Computed design of a minibinder against a HAD family phosphatase from Actinomadura

The target is a HAD family phosphatase from an unclassified Actinomadura, possibly one domain of a longer protein. The site poses a mixed chemical problem: nonpolar side chains lie beside two histidines and the positively charged Arg79 and Arg109, and stretches of exposed backbone offer hydrogen bonds. A binder has to cover the greasy parts without leaving the charged and polar groups unanswered. Every structure and every outcome below was computed by a prediction model; none was measured at the bench.

Target sequence: MAQYRSLAYKTGRRWRWVADAIEECGVITGFETGAVSVQQFTDTVRSLFPHGCLSAQDVVVAWQSVLGFTVVEIVHAVRALAADGRLLLASNTNPLHWQSVTSHLLTARIEAPAVLSFEVGYAKPSPNFFSAIFDADQRVADQAIFIDDLEQNVTAARRCGIPGRMHTDPLETAKWLRKLLAAR
Starting binder, 94 residues: LRIEVYLDGELVATLEVYKDANGEPYLVVYVGGNAFVLYLDFFERKDDDNDRVTFYVEGITLSYYLKGDYFIIVLTFPDGRTIVVVIPKSDFDR

Co-folded model of the target and the binder:
Amino acid sequence: MAQYRSLAYKTGRRWRWVADAIEECGVITGFETGAVSVQQFTDTVRSLFPHGCLSAQDVVVAWQSVLGFTVVEIVHAVRALAADGRLLLASNTNPLHWQSVTSHLLTARIEAPAVLSFEVGYAKPSPNFFSAIFDADQRVADQAIFIDDLEQNVTAARRCGIPGRMHTDPLETAKWLRKLLAAR
Amino acid sequence: LRIEVYLDGELVATLEVYKDANGEPYLVVYVGGNAFVLYLDFFERKDDDNDRVTFYVEGITLSYYLKGDYFIIVLTFPDGRTIVVVIPKSDFDR
Repeated sequence: MAQYRSLAYKTGRRWRWVADAIEECGVITGFETGAVSVQQFTDTVRSLFPHGCLSAQDVVVAWQSVLGFTVVEIVHAVRALAADGRLLLASNTNPLHWQSVTSHLLTARIEAPAVLSFEVGYAKPSPNFFSAIFDADQRVADQAIFIDDLEQNVTAARRCGIPGRMHTDPLETAKWLRKLLAAR
Repeated sequence: LRIEVYLDGELVATLEVYKDANGEPYLVVYVGGNAFVLYLDFFERKDDDNDRVTFYVEGITLSYYLKGDYFIIVLTFPDGRTIVVVIPKSDFDR
């Protein structure tokens, strides 16, 4: 959303038109699985608009628009889990978004290992993504719970033998994470 | 400490200081419908050349850095206007 509004402002187009054009060309899937480089991604996005309308940097800045933490309570719980070595980040993402995410994790003093779709070549809900999670931490086999806001990803995790929990409300998730911290 | 930032009479950002369980202060910047958590000691390691941390949110650029005894927060909006918030380190002594 933020990336499309950024480009809409720069191009004088409606944000919905921008979103439809980029999503329909299919470049996002390749970017998030590592099949499309940053340069290929920026070139493709730029090609959807008149020549000279967008610079490569305009696309980079748009895609580095990062949602921060919406609820401070989640940050505290996540930081505590990370400090205990009980956090593994499992993300469908791309190099531009991830760079912004890592900057925010650093300023929030959150350090954790990550399994990233653009690095492993597969995205959730692919079973191969969950195989990469098992490879990253052997404890996942019988000591982990997978939290995601998309039902298809939670279902896929469960099919791979990882207990899953839907994330729907930040305050509910924060409460549940605090309960998890108290238990172990 | 709470700082409200207005642009054309509209509230566009809020900055608040909190302390964690260890008593360490951090800043929360609310902007563009998001919250950014910024621990102050992170910047004490980056006190040299490349000392800015930059976030992009809803067409707004949020930059944060330390200069002497001051924390500098720079907000640049989509139309190019810039607002600078300066917070003395002493405001975090609590």

In the starting model, binder strand 4 (residues 34 to 39) ran along target residues 67 to 69 and 104 to 109. Strand 5 and the first helix flanked it, and binder acids faced the target's arginines. This was the first template.

1. The first design carried Ala35Phe/Val37Ser, both in strand 4. Ala35 paired backbone to backbone with target Phe69. Val37 lay against target Val75 and Ala108 and made backbone hydrogen bonds to His104, Thr107 and Ala108. Predicted binding was weaker, and the template stayed. The model gave no reliable placement, so new contacts cannot be read; serine's loss of nonpolar surface may have contributed.

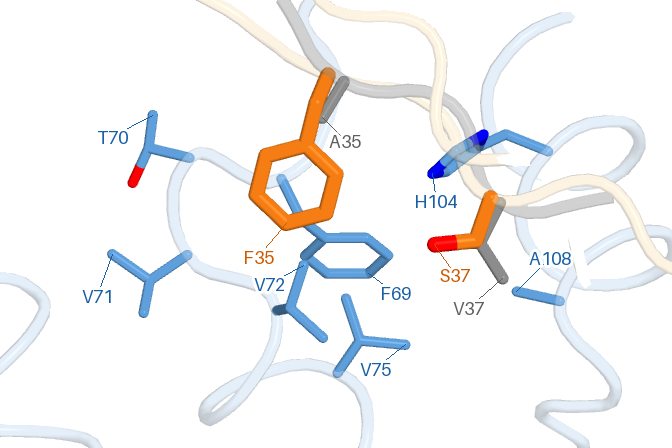
Ala35Phe/Val37Ser in close-up, with the old side chains gray, the new ones orange and target residues Phe69, Thr70, Val71, Val72, Val75, His104 and Ala108 blue. Each close-up shows one of several predicted models, with close polar atoms joined by dashes; the description keeps to bonds found in a majority of the models.

2. The next design combined Tyr39Glu/Pro78Tyr. Tyr39, in strand 4, hydrogen-bonded to target Arg79, covered Arg79, Ala108 and Arg109, and paired through its backbone with Thr107. Pro78, in a loop, touched target Tyr9. Predicted affinity decreased, and the template was kept. Again no dependable pose emerged. Glutamate has the right charge for arginine but lacks tyrosine's broad ring, which may matter here.

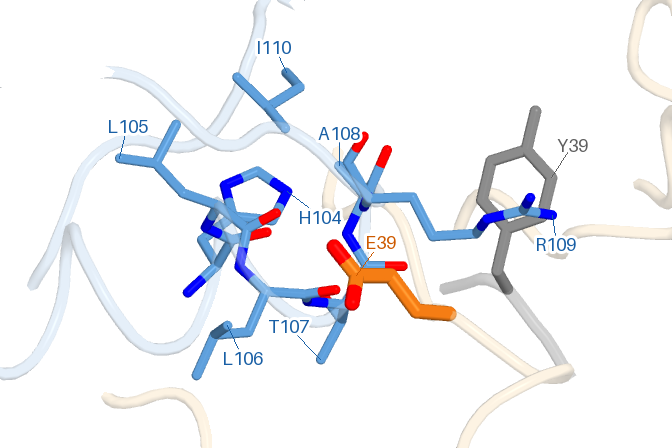
Tyr39Glu laid onto the earlier design's pose, near target residues His104, Leu105, Leu106, Thr107, Ala108, Arg109 and Ile110.

3. Ala21Asp/Phe36Ile followed. Ala21, in a loop, had no steady target contact; Phe36, in strand 4, rested on target Gly68 and His104. Predicted binding was stronger, and both substitutions entered the template. Ile36 kept only the His104 contact, Asp21 touched nothing, and a few contacts elsewhere disappeared. The contacts do not explain the gain.

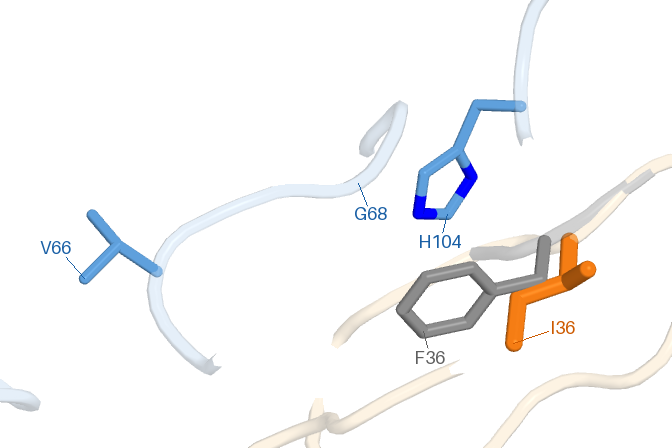
Phe36Ile beside target residues Val66, Gly68 and His104.

4. Phe42Val was tested alone. Phe42, in the first helix, lay over target Leu106 and Thr107. Predicted affinity was essentially unchanged, and the template kept phenylalanine. Val42 still met Leu106 but no longer Thr107, suggesting that a smaller nonpolar side chain was enough here.

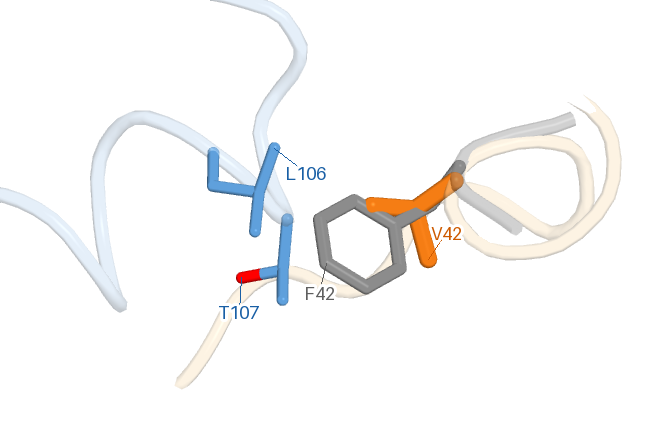
Phe42Val beside target residues Leu106 and Thr107.

5. Three strand 4 substitutions came together: Asn34Leu/Ile36Asn/Leu38Thr. Asn34 grazed target Leu67, Gly68 and Phe69, Ile36 met His104, and Leu38 covered Thr107. The prediction was for weaker binding, so the template stood. No trustworthy pose was available to show new contacts. Two of the changes put polar side chains where nonpolar ones had been, a plausible cost, though the three effects cannot be separated.

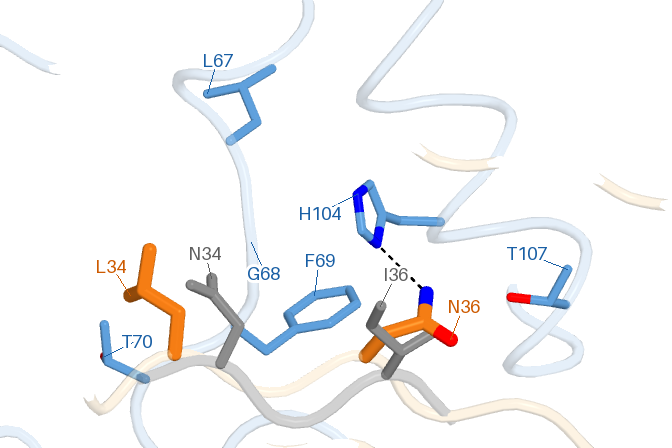
Asn34Leu and Ile36Asn, with target residues Leu67, Gly68, Phe69, Thr70, His104 and Thr107.

6. Ala35Val revisited the strand 4 position whose backbone paired with target Phe69. Predicted affinity increased, and Val35 joined the template. The backbone pairing survived, and the new side chain reached target Thr70, Val71 and Val72; binder Val28 also regained Val72. The added nonpolar surface probably helped.

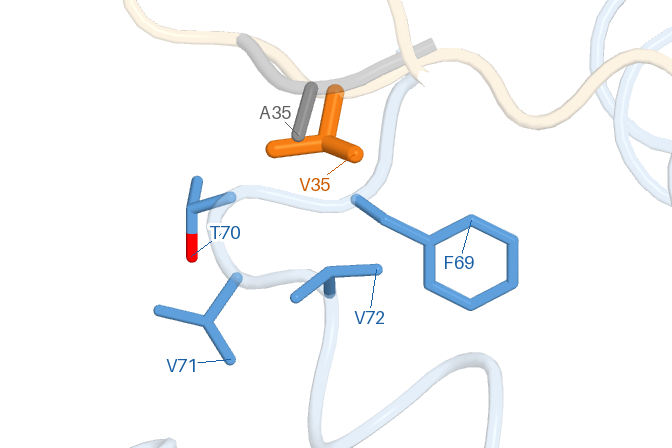
Ala35Val beside target residues Phe69, Thr70, Val71 and Val72.

7. Glu24Met/Asp41Thr/Tyr64Phe changed three sites. Glu24, in strand 3, and Asp41, in the first helix, each formed a salt bridge with target Arg109; Tyr64, in strand 6, was only loosely near Thr107. Predicted binding was much weaker, and none of the three was kept. The model could not place this binder with confidence. Removing both negative partners of Arg109 is a likely contributor.

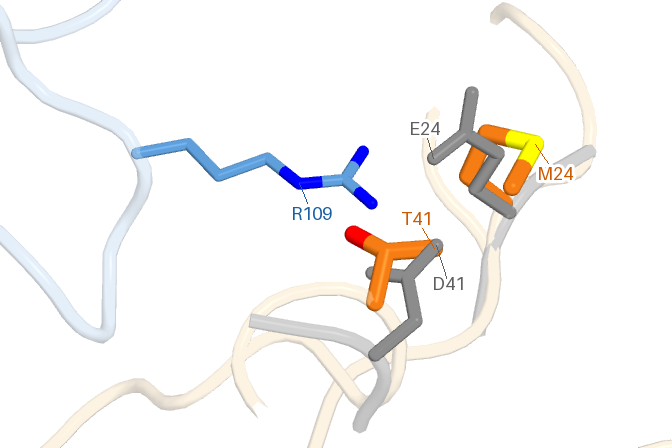
Glu24Met and Asp41Thr laid onto the earlier design's pose, near target Arg109.

8. Tyr26Asp/Phe55Tyr/Tyr56Trp altered strands 3 and 5. Tyr26 hydrogen-bonded to and lay against target His76; Phe55 covered Ser103, His104 and Thr107; Tyr56 covered Val61, Gln64 and Ser65. Predicted affinity decreased sharply, and the template was retained. Asp26 held the His76 hydrogen bond and gained a salt bridge with Arg79, Tyr55 bonded to Thr107, and Trp56 kept its neighbors. Yet Val35 lost Val71 and Val72, and Val28 lost Val72. Those losses may be part of the cost, but no single substitution can be blamed.

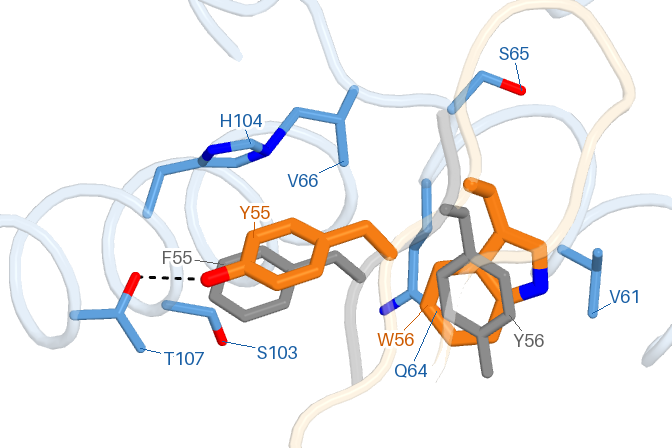
Tyr56Trp and Phe55Tyr, with target residues Val61, Gln64, Ser65, Val66, Ser103, His104 and Thr107.

9. Tyr39Ala/Lys46Ala returned to the tyrosine that bonded to target Arg79 and covered Ala108 and Arg109. Lys46, in a loop, had no steady contact. Predicted binding was far weaker, and the template did not change. No dependable pose resulted. Alanine offers neither the ring nor the hydroxyl of Tyr39, the more likely source of the loss.

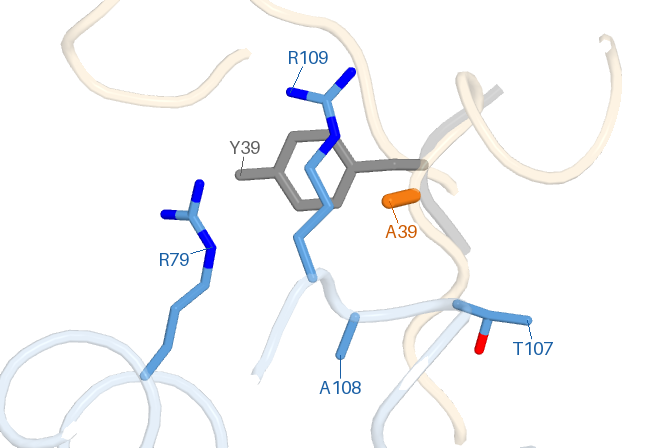
Tyr39Ala laid onto the earlier design's pose, near target residues Arg79, Thr107, Ala108 and Arg109.

10. Glu24Asp/Tyr56Val paired a shorter acid with a smaller nonpolar residue. Glu24 bridged target Arg109, and Tyr56 lay over Val61, Gln64 and Ser65. Predicted affinity held level, so the template stayed as it was. Asp24 preserved the salt bridge, and binder Asp20 added another to Arg109, while Val56 touched only Ser65. Keeping the negative charge may have offset the smaller contact at 56.

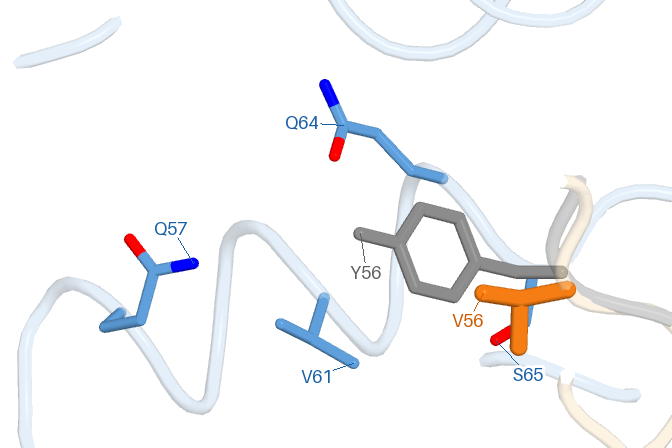
Tyr56Val beside target residues Gln57, Val61, Gln64 and Ser65.

11. Leu38Ile/Tyr56Phe made two conservative changes, at the residue over target Thr107 and at the one over Val61, Gln64 and Ser65. There was no real change in predicted binding, and neither was adopted. Both new side chains kept the old contacts, which suggests that the hydroxyl of Tyr56 contributed little.

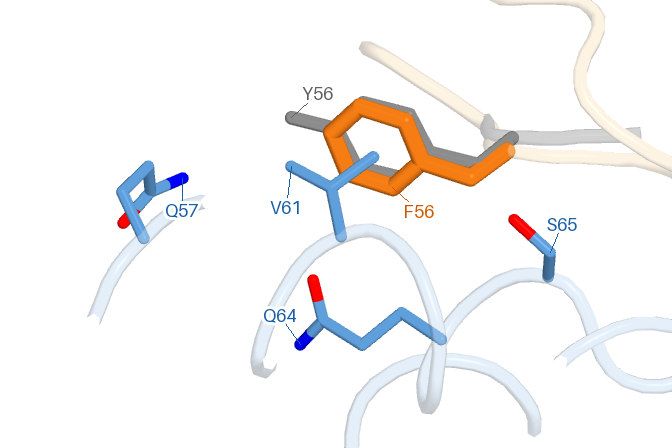
Tyr56Phe beside target residues Gln57, Val61, Gln64 and Ser65.

12. Tyr30Glu/Tyr56Pro came next. Tyr30, in strand 3, lay at the edge of contact with target Val72; Tyr56 was still over Val61, Gln64 and Ser65. Predicted affinity fell steeply, and the template was unchanged. Glu30 had no steady contact, and Pro56 lost Val61. Proline fits poorly within a strand, and glutamate puts charge near a nonpolar valine; either could be responsible.

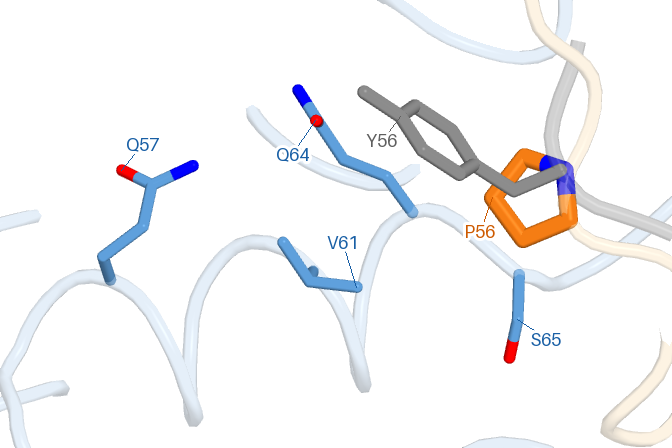
Tyr56Pro beside target residues Gln57, Val61, Gln64 and Ser65.

13. Gly59Leu was a single substitution in a loop, at a residue with no steady target contact. Predicted binding was stronger, and Leu59 was carried forward. It reached target Ser6 and Tyr9, and binder Asn34 and Ile36 now met Leu67, although Ile36 left His104. New nonpolar contact at the edge of the site is the likely reason.

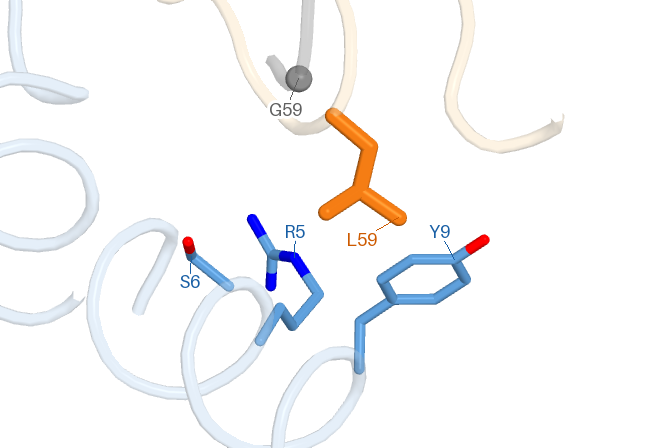
Gly59Leu beside target residues Arg5, Ser6 and Tyr9.

14. Val37Phe enlarged the strand 4 residue that lay against target Val75 and Ala108. Predicted affinity stayed about the same, and valine remained. Phe37 also reached Val72 and His76, but binder Tyr26 lost His76 and Val28 lost Val72. The larger ring seems to have traded contacts rather than added to them.

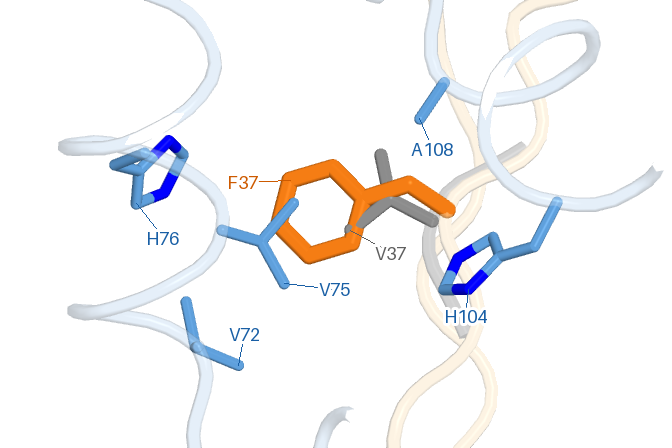
Val37Phe beside target residues Val72, Val75, His76, His104 and Ala108.

15. Asp49Lys/Tyr64Phe changed a loop residue and a strand 6 residue, neither in steady contact with the target. Predicted affinity increased, and both were kept. They still touched nothing. Elsewhere, the side chains of Asn34 and Arg45 gained hydrogen bonds to the backbone of target Gly68 and Leu106, while Glu24 lost its bridge to Arg109. These mixed shifts do not clearly explain the gain.

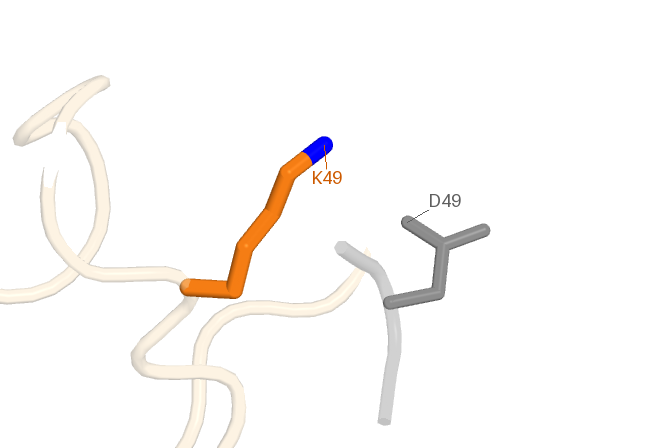
Asp49Lys, with the old binder laid onto the new pose and no target residue close enough to be drawn.

16. Val35Phe/Arg45Met/Val53Arg followed. Val35 covered target Thr70, Val71 and Val72; Arg45 bonded to the backbone of Leu106 but sat near the like-charged Arg109; Val53, in strand 5, met Thr107. Predicted binding was much weaker, and the template held. Phe35 gained Phe69 and Val75, Met45 lost its hydrogen bond, and Arg53 still met Thr107. A new positive charge in place of Val53 may have hurt, but the effects are not separable.

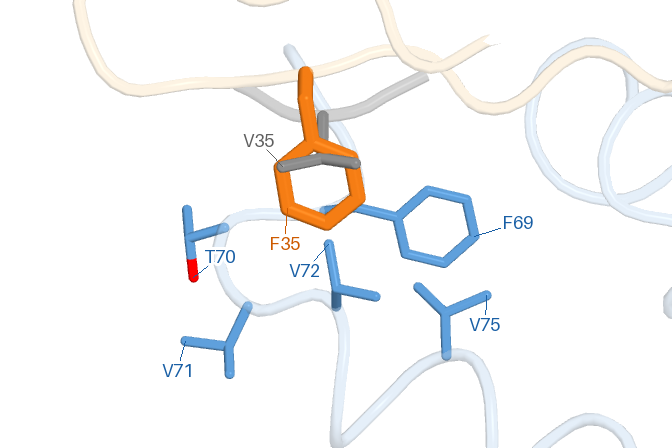
Val35Phe beside target residues Phe69, Thr70, Val71, Val72 and Val75.

17. Asp20Glu/Leu38Lys changed an acid in strand 2 that was loosely near target Arg109 and the leucine over Thr107. Predicted affinity dropped heavily, and neither was kept. Glu20 bridged Arg79, Glu24 regained Arg109, and Lys38 still met Thr107, but Arg45 lost Leu106. Because the salt bridges improved, the charge introduced at 38 is a reasonable suspect, though unproven.

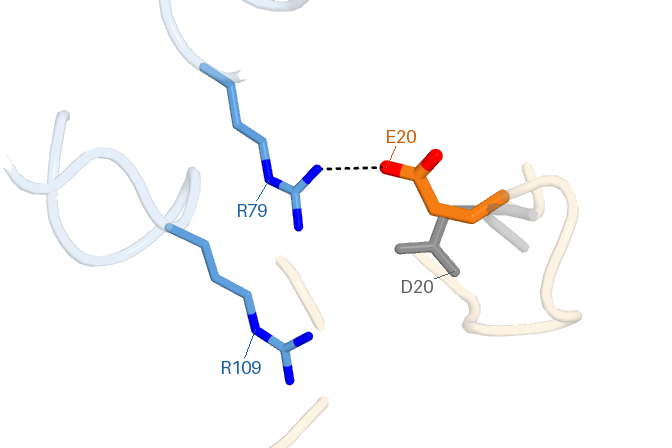
Asp20Glu beside target residues Arg79 and Arg109.

18. Phe42Val/Arg45Lys/Lys46Leu changed the first helix and the loop after it. Phe42 covered target Leu106 and Thr107, Arg45 bonded to the backbone of Leu106 near Arg109, and Lys46 touched nothing. Predicted binding was stronger, and all three entered the template. Val42 met Leu106, Thr107 and Arg109, and binder Phe43 gained Thr107; Lys45 and Leu46 had no steady contact. Moving positive charge away from Arg109 may have helped, but the three were not tested separately on this template.

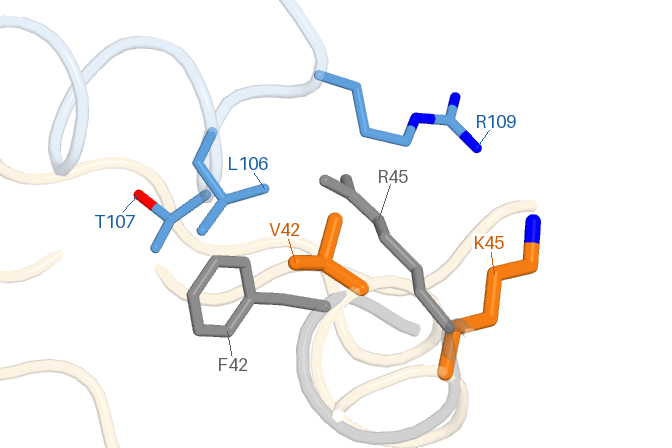
Phe42Val and Arg45Lys beside target residues Leu106, Thr107 and Arg109.

This last template was the best design overall, with predicted affinity far above that of the starting binder.

Final binder: LRIEVYLDGELVATLEVYKDDNGEPYLVVYVGGNVIVLYLDVFEKLDDKNDRVTFYVELITLSFYLKGDYFIIVLTFPDGRTIVVVIPKSDFDR

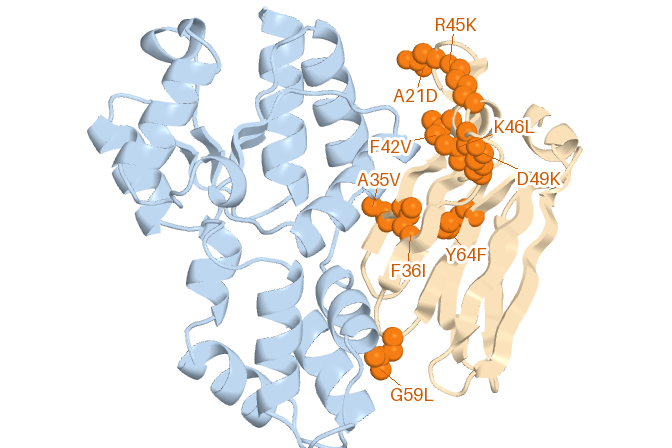
The whole final complex, with the target pale blue, the binder pale orange and the side chains that differ from the start shown as orange spheres.

What this target wants, as far as the predictions favor it, is a nonpolar strand with a few well-placed polar and acidic groups. At binder position 35, valine was favored over alanine, while phenylalanine appeared only in weaker combinations. Position 37 accepted valine or phenylalanine; serine was seen only in a weaker pair. Position 38 tolerated leucine or isoleucine, and the designs with threonine or lysine there did worse. Tyr39 looks central: both designs that replaced it were predicted weaker, each with a second substitution present.

Around that strand, Leu59 offers the clearest gain, reaching target Ser6 and Tyr9. Position 42 needs only a modest nonpolar side chain. Position 56 tolerated tyrosine, phenylalanine or valine, while proline and tryptophan occurred in much weaker combinations. Target Arg109 favors a nearby acid, and in the final model Asp41 fills that role. The predictions advise against stripping away all such acids, and urge caution about placing charge at 38 or 53. The gains that came with residues 21, 36, 49 and 64 remain unexplained by contacts, so they are weaker guides for a new design.